The target is cellular retinoic acid-binding protein 1 from Parachela.

Target sequence: MADITGTYKLTSSEHFDDYLKAVGVNFILRKLATTVESATVEITKNGEEYTIKTTTAVKSAEIKFKLGEPFTEHTMDGRDVETTFTLEGNLLKQVQHDIKGGFDSFSDREFNGDELITTMRCKDAVAVRKYKKE

Starting nanobody, numbered sequentially along its chain: QVQLVESGGGLVQAGGSLRLSCAASGSDFDINFRGWYRQAPGKQRELVAAIALKDKTGYADSVKGRFTLSRDNAKNTVYLQMNSLKPEDTAVYYCNVMTFDDYWGQGTQVTVSS

Computed backbone of the complex, before any changes:
């Protein structure tokens, strides 16, 4: 099982506004989020439980999960979804399912040494955000 | 663990001004990102203004140029200065700490008469 723990800092971001629009983020919040493109992702593990803490210029959030176990996530964009994480080699996959029958969203995180590539998908939007491990 | 108290609402004639305050108290980790929402009768709650780190601000088009956000970090208070008020600005205004838990105050009524 790949060791995904560490602290990762954002180094590039492409099409993030498109993704935020697709998930329904208000224009004001999108402007704030994309004007100061700063993010830190901290991943820790305690037993079988992972913690991902994301800190941006706009907002911070913390989620805790076990692989393969669905949980209710209040997303940074303000949705309540049923989320499942799976780890396939060095690829951490996150599926966010709207239990009210709306749209789904996906985040795939590929851990390659000191590089993290996150691909975020919703509807036709695909955002790619890259991070460097500290 | 976070308490939000909105104040400063009231009745004002069109063209007038009001200053809303949102005081935050309690121990928390992210009170620097706050937004003002409003909810008019029969409408959904809408975001009208937000302030983030380094005092970056954003406004809805309907209030841009008339409303101004500011912050007093010593008092953990965010202010919304509302100028050139219009009857369509009539609503309950809610302050929000935009963290994972979405903390809300009780709201403050703003009524703008024609």
């Amino acid at each position: 099982m790949a060791d995904i723990t560490g602290t990762y800092k954002l180094t590039s971001s492409e099409h993030f506004d498109d993704y935020l629009k697709a998930v329904g983020v208000n224009f004001i919040l999108r402007k704030l989020a994309t004007t100061v493109e700063s993010a830190t992702v901290e991943i820790t593990k305690n037993g079988e439980e992972y913690t991902i803490k994301t800190t941006t210029a706009v907002k911070s959030a913390e989620i805790k999960f076990k692989l393969g176990e669905p949980f209710t996530e209040h997303t940074m964009d303000g949705r309540d979804v049923e989320t499942t994480f799976t780890l396939e080699g060095n690829l951490l996959k996150q599926v966010q399912h709207d239990i009210k029958g709306g749209f789904d969203s996906f985040s795939d995180r590929e851990f390659n040494g000191d590089e993290l590539i996150t691909t975020m998908r919703c509807k036709d939007a695909v955002a790619v955000r890259k991070y460097k491990k500290e | 663990q976070v308490q939000l108290v909105e104040s400063g609402g009231g009745l004002v004639q069109a063209g007038g001004s009001l200053r809303l305050s949102c005081a935050a108290s309690g121990s928390d980790f992210d009170i620097n990102f706050r937004g003002w929402y409003r909810q008019a009768p029969g409408k959904q709650r809408e975001l009208v203004a937000a302030i983030a780190l380094k005092d970056k601000t954003g406004y809805a088009d309907s209030v841009k140029g008339r409303f101004t956000l500011s912050r007093d970090n010593a008092k953990n208070t965010v202010y919304l200065q509302m100028n050139s008020l219009k009857p369509e600005d009539t609503a309950v205004y809610y302050c929000n700490v935009m963290t994972f838990d979405d903390y809300w105050g009780q709201g403050t009524q703003v009524t703008v008469s024609s």

All structures and binding outcomes here come from computational predictions, not measurements.

Q: What do D30->S, A52->D, Y59->W and F100->A do to the starting nanobody?

A: They are predicted to impair binding. Originally, binder A52 grazes target A57 and V58, Y59 grazes target I28, and F100 grazes target K59, while D30 has no steady partner. The variant cannot be placed reliably, though a charge beside nonpolar V58 may be unwelcome.

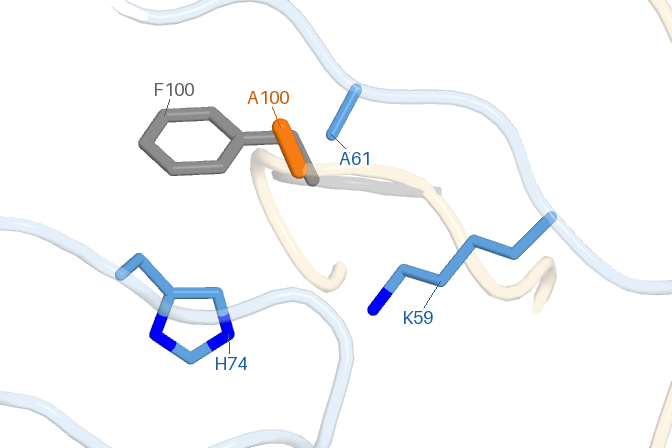
F100->A near target K59, A61 and H74, with the old side chain gray, the new one orange and target residues blue. In every panel, a dashed line is a polar contact in that particular model; the text goes by what most predictions agree on, which may be fewer bonds.

Q: How about D30->L, L53->S, T57->S and G58->R?

A: Computed binding goes down, and the pose is uncertain. In CDR2, L53 rests against target A57, while T57 and G58 skim target helix residue L32. Serine may give up packing at 53, or arginine may crowd the helix.

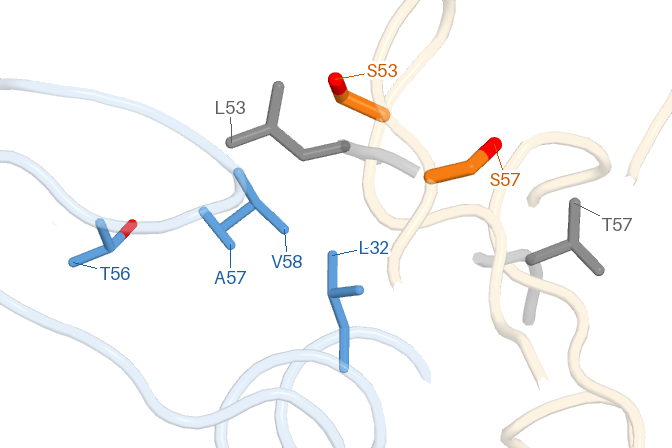
L53->S and T57->S beside target L32, T56, A57 and V58.

Q: What follows from L53->R, K56->R, M98->W and F100->N?

A: This variant is predicted to improve binding and becomes the parent sequence for subsequent swaps. Binder R53 keeps leucine's packing and backbone hydrogen bond with target A57 and adds a hydrogen bond to the target's T56 backbone. In CDR3, the broad W98 ring reaches target V58 and K59 as well as methionine's partner, L29. Binder R56 still meets target V36, and N100 brushes target H74. The added contacts plausibly help, but no swap is tested alone.

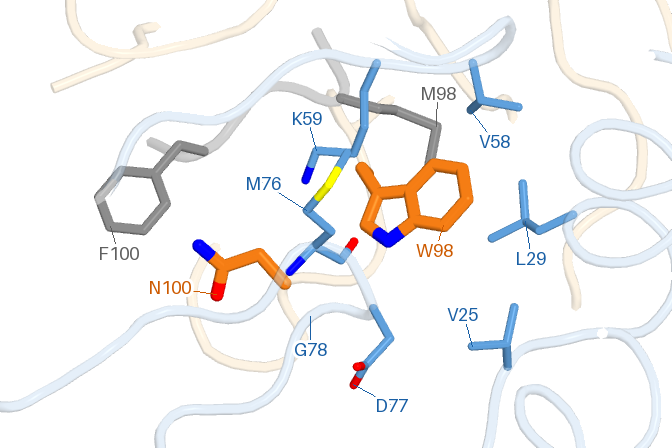
M98->W and F100->N with target L29, V58, K59 and M76.

Q: How does the parent sequence respond to G58->L and D102->N?

A: Computed binding drops sharply, leaving no dependable pose. Binder G58 lies close to target I28 and L32, whereas D102 has no steady contact. Leucine may not fit against the helix in this orientation.

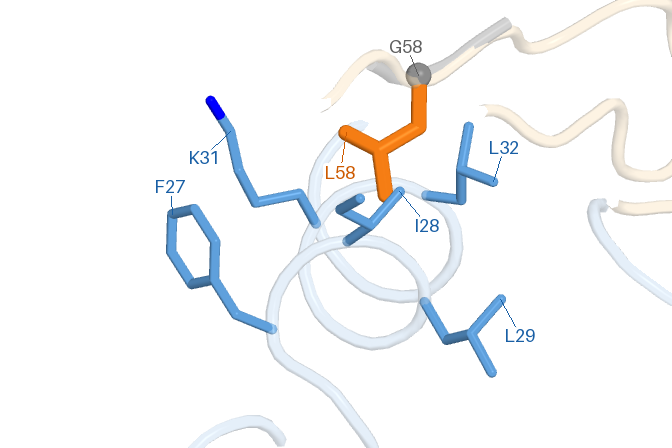
G58->L, laid onto the parent's pose, near target I28, L29 and L32.

Q: What about R53->K, T57->S, W98->M and D102->A?

A: They are predicted to impair binding greatly. The swaps remove the arginine that bonds to target T56 and the ring that covers target L29, V58 and K59. Either loss could matter, but the new contacts cannot be modelled confidently.

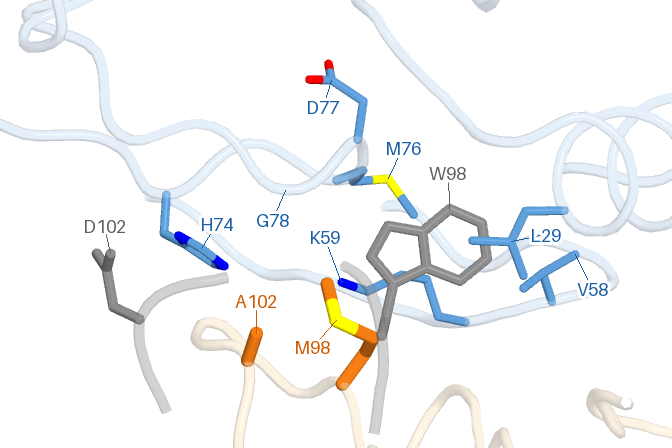
W98->M and D102->A, laid onto the parent's pose, near target L29, V58, K59 and H74.

Q: What happens with K54->G and D101->G?

A: Computed binding goes up greatly, making this the parent sequence. Neither old residue has a steady contact, and G101 only grazes target H74. Elsewhere, binder F33 picks up target K59, R56 picks up target L32, and W98 trades target L29 and V58 for a hydrogen bond to the S60 backbone. Glycine's flexibility may let both loops settle better.

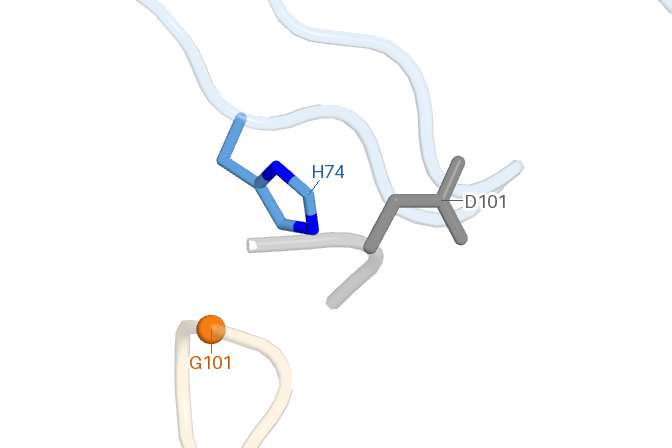
D101->G near target H74, with the old binder laid onto the new pose.

Q: What is the effect of N32->A and D55->G?

A: Computed binding falls steeply, and no reliable pose emerges. Neither binder N32 in CDR1 nor D55 in CDR2 steadily touches the target, so contacts do not explain this.

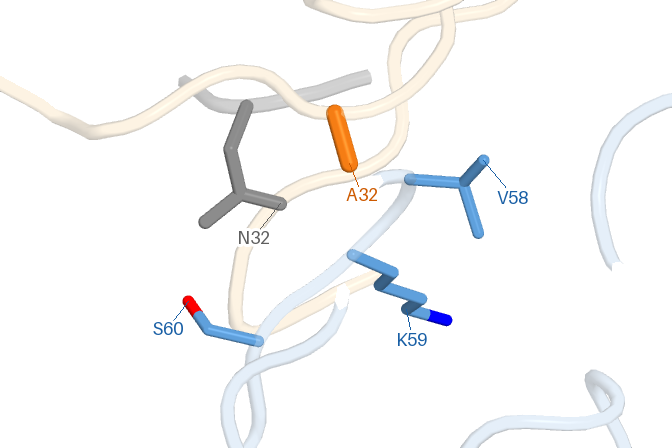
N32->A with target V58, K59 and S60.

Q: How do F33->I, G58->F, N100->L and D102->N fare?

A: They are predicted to impair binding severely, and the nanobody sits differently. Binder residue 33 leaves target L29, V58 and K59 for I28 and K31, while F58 lies against target I28, L29 and L32. The parent's hydrogen bonds from N100 to the target's E62 backbone and from D102 to target H74 disappear. New helix packing apparently cannot compensate.

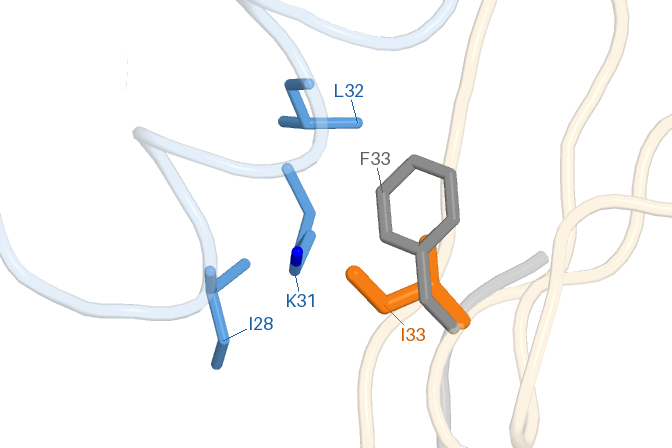
F33->I near target I28, K31 and L32, with the old binder laid onto the new pose.

Q: What comes of F33->Y, R53->G, R56->N and G101->S?

A: Computed binding goes down. Binder Y33 retains target L29 and V58 but loses K59, and G53 gives up packing against target T55 and A57. Binder N56 still meets target V36 but lacks arginine's hydrogen bonds to the backbone of L32 and A57. The arginines' reach may be what is missing.

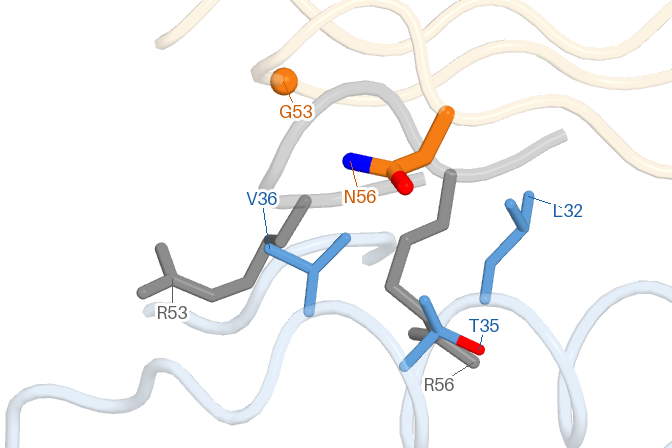
R56->N and R53->G near target L32, T35 and V36, with the old binder laid onto the new pose.

Q: And F33->Y, A52->S, Y59->F and N100->Q?

A: These are predicted to impair binding heavily. In the parent, F33 and A52 both nestle against target V58, so added hydroxyls may suit that nonpolar patch poorly. Without a trustworthy pose, this remains tentative.

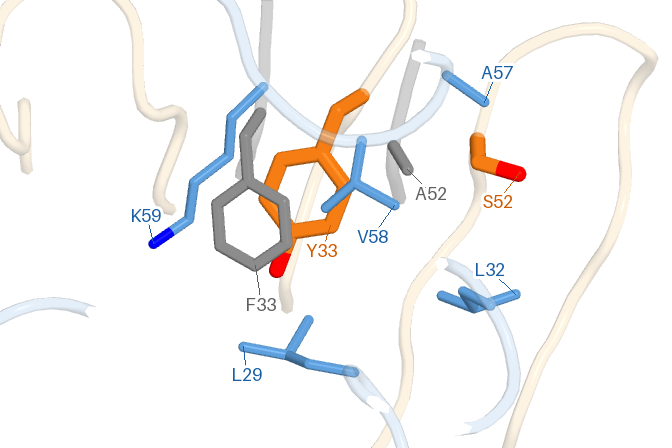
F33->Y and A52->S beside target L29, L32, V58 and K59.

Q: What do N32->K and N100->I change?

A: Computed binding goes far down. Binder residue 32 still has no steady partner, while I100 loses asparagine's packing and hydrogen bond with target E62. Binder W98 also shifts, losing its bond to target S60. A likely cause is that isoleucine's side chain cannot hydrogen-bond to this strand.

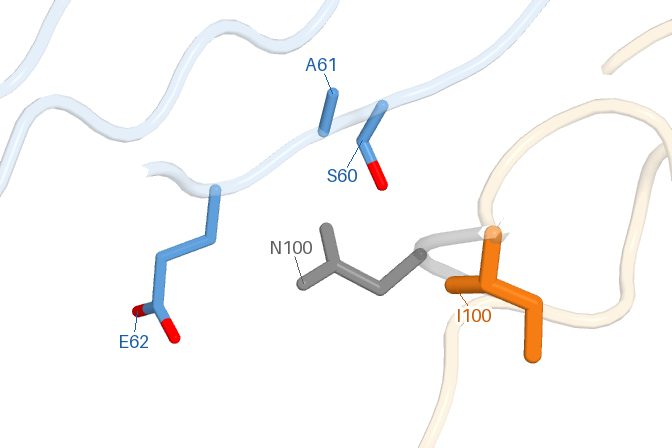
N100->I beside target S60, A61 and E62.

Q: How does a variant with R56->G and W98->S behave?

A: It is predicted to impair binding strongly. Binder G56 merely brushes target L32, losing arginine's hydrogen bonds and packing. Binder S98 keeps target K59 but loses H74, T75, M76 and the S60 bond. Both replacements seem too small to span these surfaces.

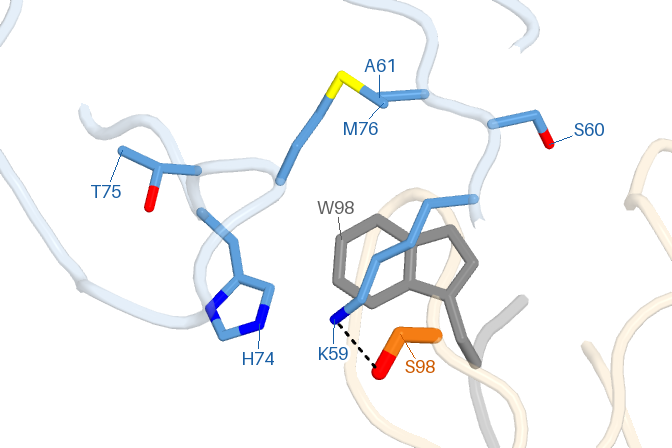
W98->S with target K59, S60, H74, T75 and M76.

Q: What about A50->G and N100->Q?

A: Computed binding is essentially unchanged, and the parent sequence stays. Binder G50 loses only glancing contacts with target L29 and L32. Binder Q100 keeps the bond to the target's E62 backbone and also meets A61, suggesting that either amide serves.

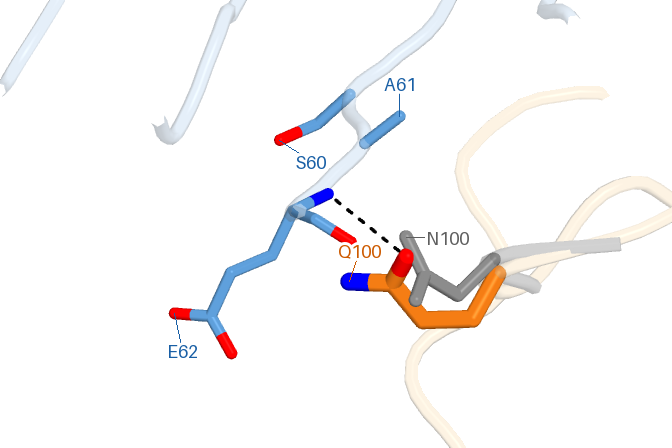
N100->Q beside target S60, A61 and E62.

Q: What results from R53->N and W98->L?

A: Computed binding drops greatly, with no convincing pose. The parent's R53 lies against target T55 and A57, which asparagine may not reach. At binder position 98, leucine lacks tryptophan's broad face and hydrogen-bonding ring NH.

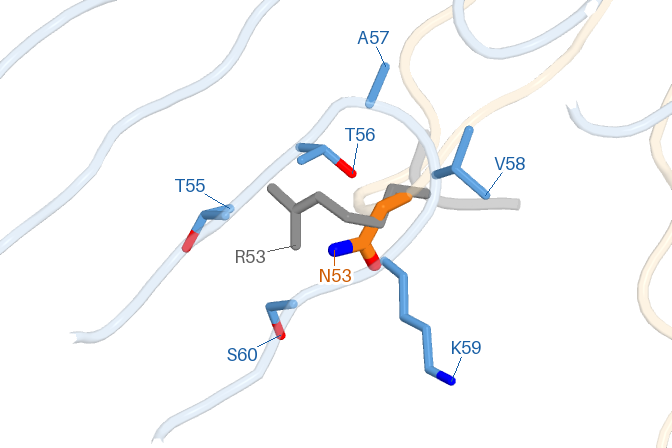
R53->N near target T55, T56, A57 and V58.

Q: How do N32->A, D55->G, T57->I and T99->Y fare?

A: They are predicted to improve binding and are carried forward. Binder I57 skims target L32 as threonine does, and the other swapped residues have no steady contacts. Binder A52 gains packing against target L32, while R53 loses it against target A57. N32->A and D55->G fare badly as a pair on this same parent, so T57->I, T99->Y or both make the difference, perhaps through loop shape. The contacts offer little explanation.

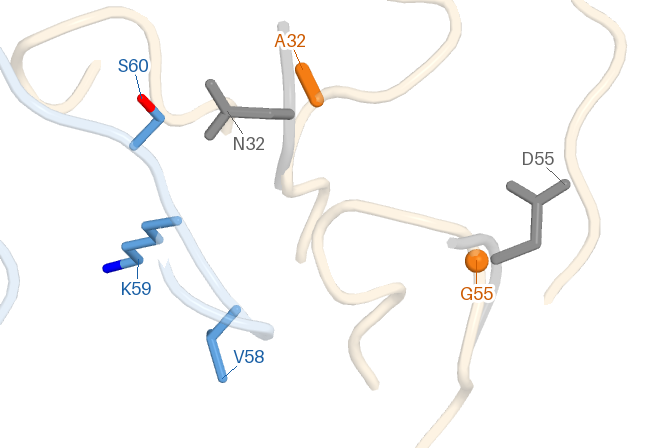
N32->A and D55->G with target V58, K59 and S60.

Q: What happens with A52->L, Y59->Q, N100->V and D102->N?

A: Computed binding falls sharply, and the pose is unresolved. Leucine may overfill the space where binder A52 meets target L32 and V58. Valine cannot supply N100's side-chain hydrogen bonding near target E62, and N102 may weaken the pairing with target H74.

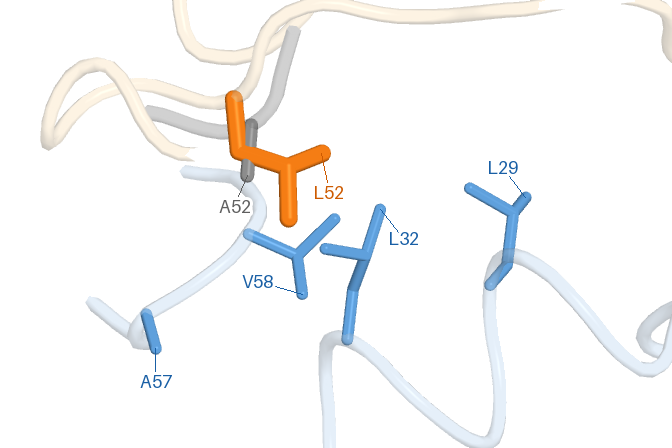
A52->L, laid onto the parent's pose, near target L29, L32, A57 and V58.

Q: Which design comes out best?

A: It carries N32->A, L53->R, K54->G, D55->G, K56->R, T57->I, M98->W, T99->Y, F100->N and D101->G. Its computed binding is far above the start's, and its interface is confidently predicted.

Final sequence: QVQLVESGGGLVQAGGSLRLSCAASGSDFDIAFRGWYRQAPGKQRELVAAIARGGRIGYADSVKGRFTLSRDNAKNTVYLQMNSLKPEDTAVYYCNVWYNGDYWGQGTQVTVSS

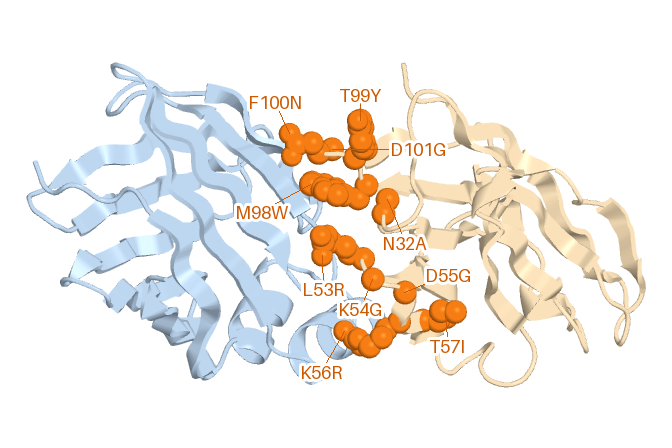
The final complex, with the target pale blue, the binder pale orange and side chains that differ from the start as orange spheres.

Q: What does this target want from a binder?

A: The predictions favor nonpolar packing across the target's helix and neighboring loop, combined with hydrogen bonds to its backbone. Aromatic binder F33 covers target L29, V58 and K59, framework L47 meets target N26, I28 and L29, and small A52 fits against target L32 and V58.

In CDR2, they favor long arginines: R53 along target T55, V58 and K59, and R56 against target L32 and V36. In CDR3, they favor a large W98 spanning target K59 and H74 to M76 while bonding to S60, an amide at 100 for the target's E62 backbone, and D102 for target H74. Glycines at binder 54 and 101 are favored as a pair.

The models disfavor variants that shrink binder 53, 56 or 98, put an aliphatic side chain at 100, or enlarge 52 or 58. Because these swaps always come with others, each preference remains an inference.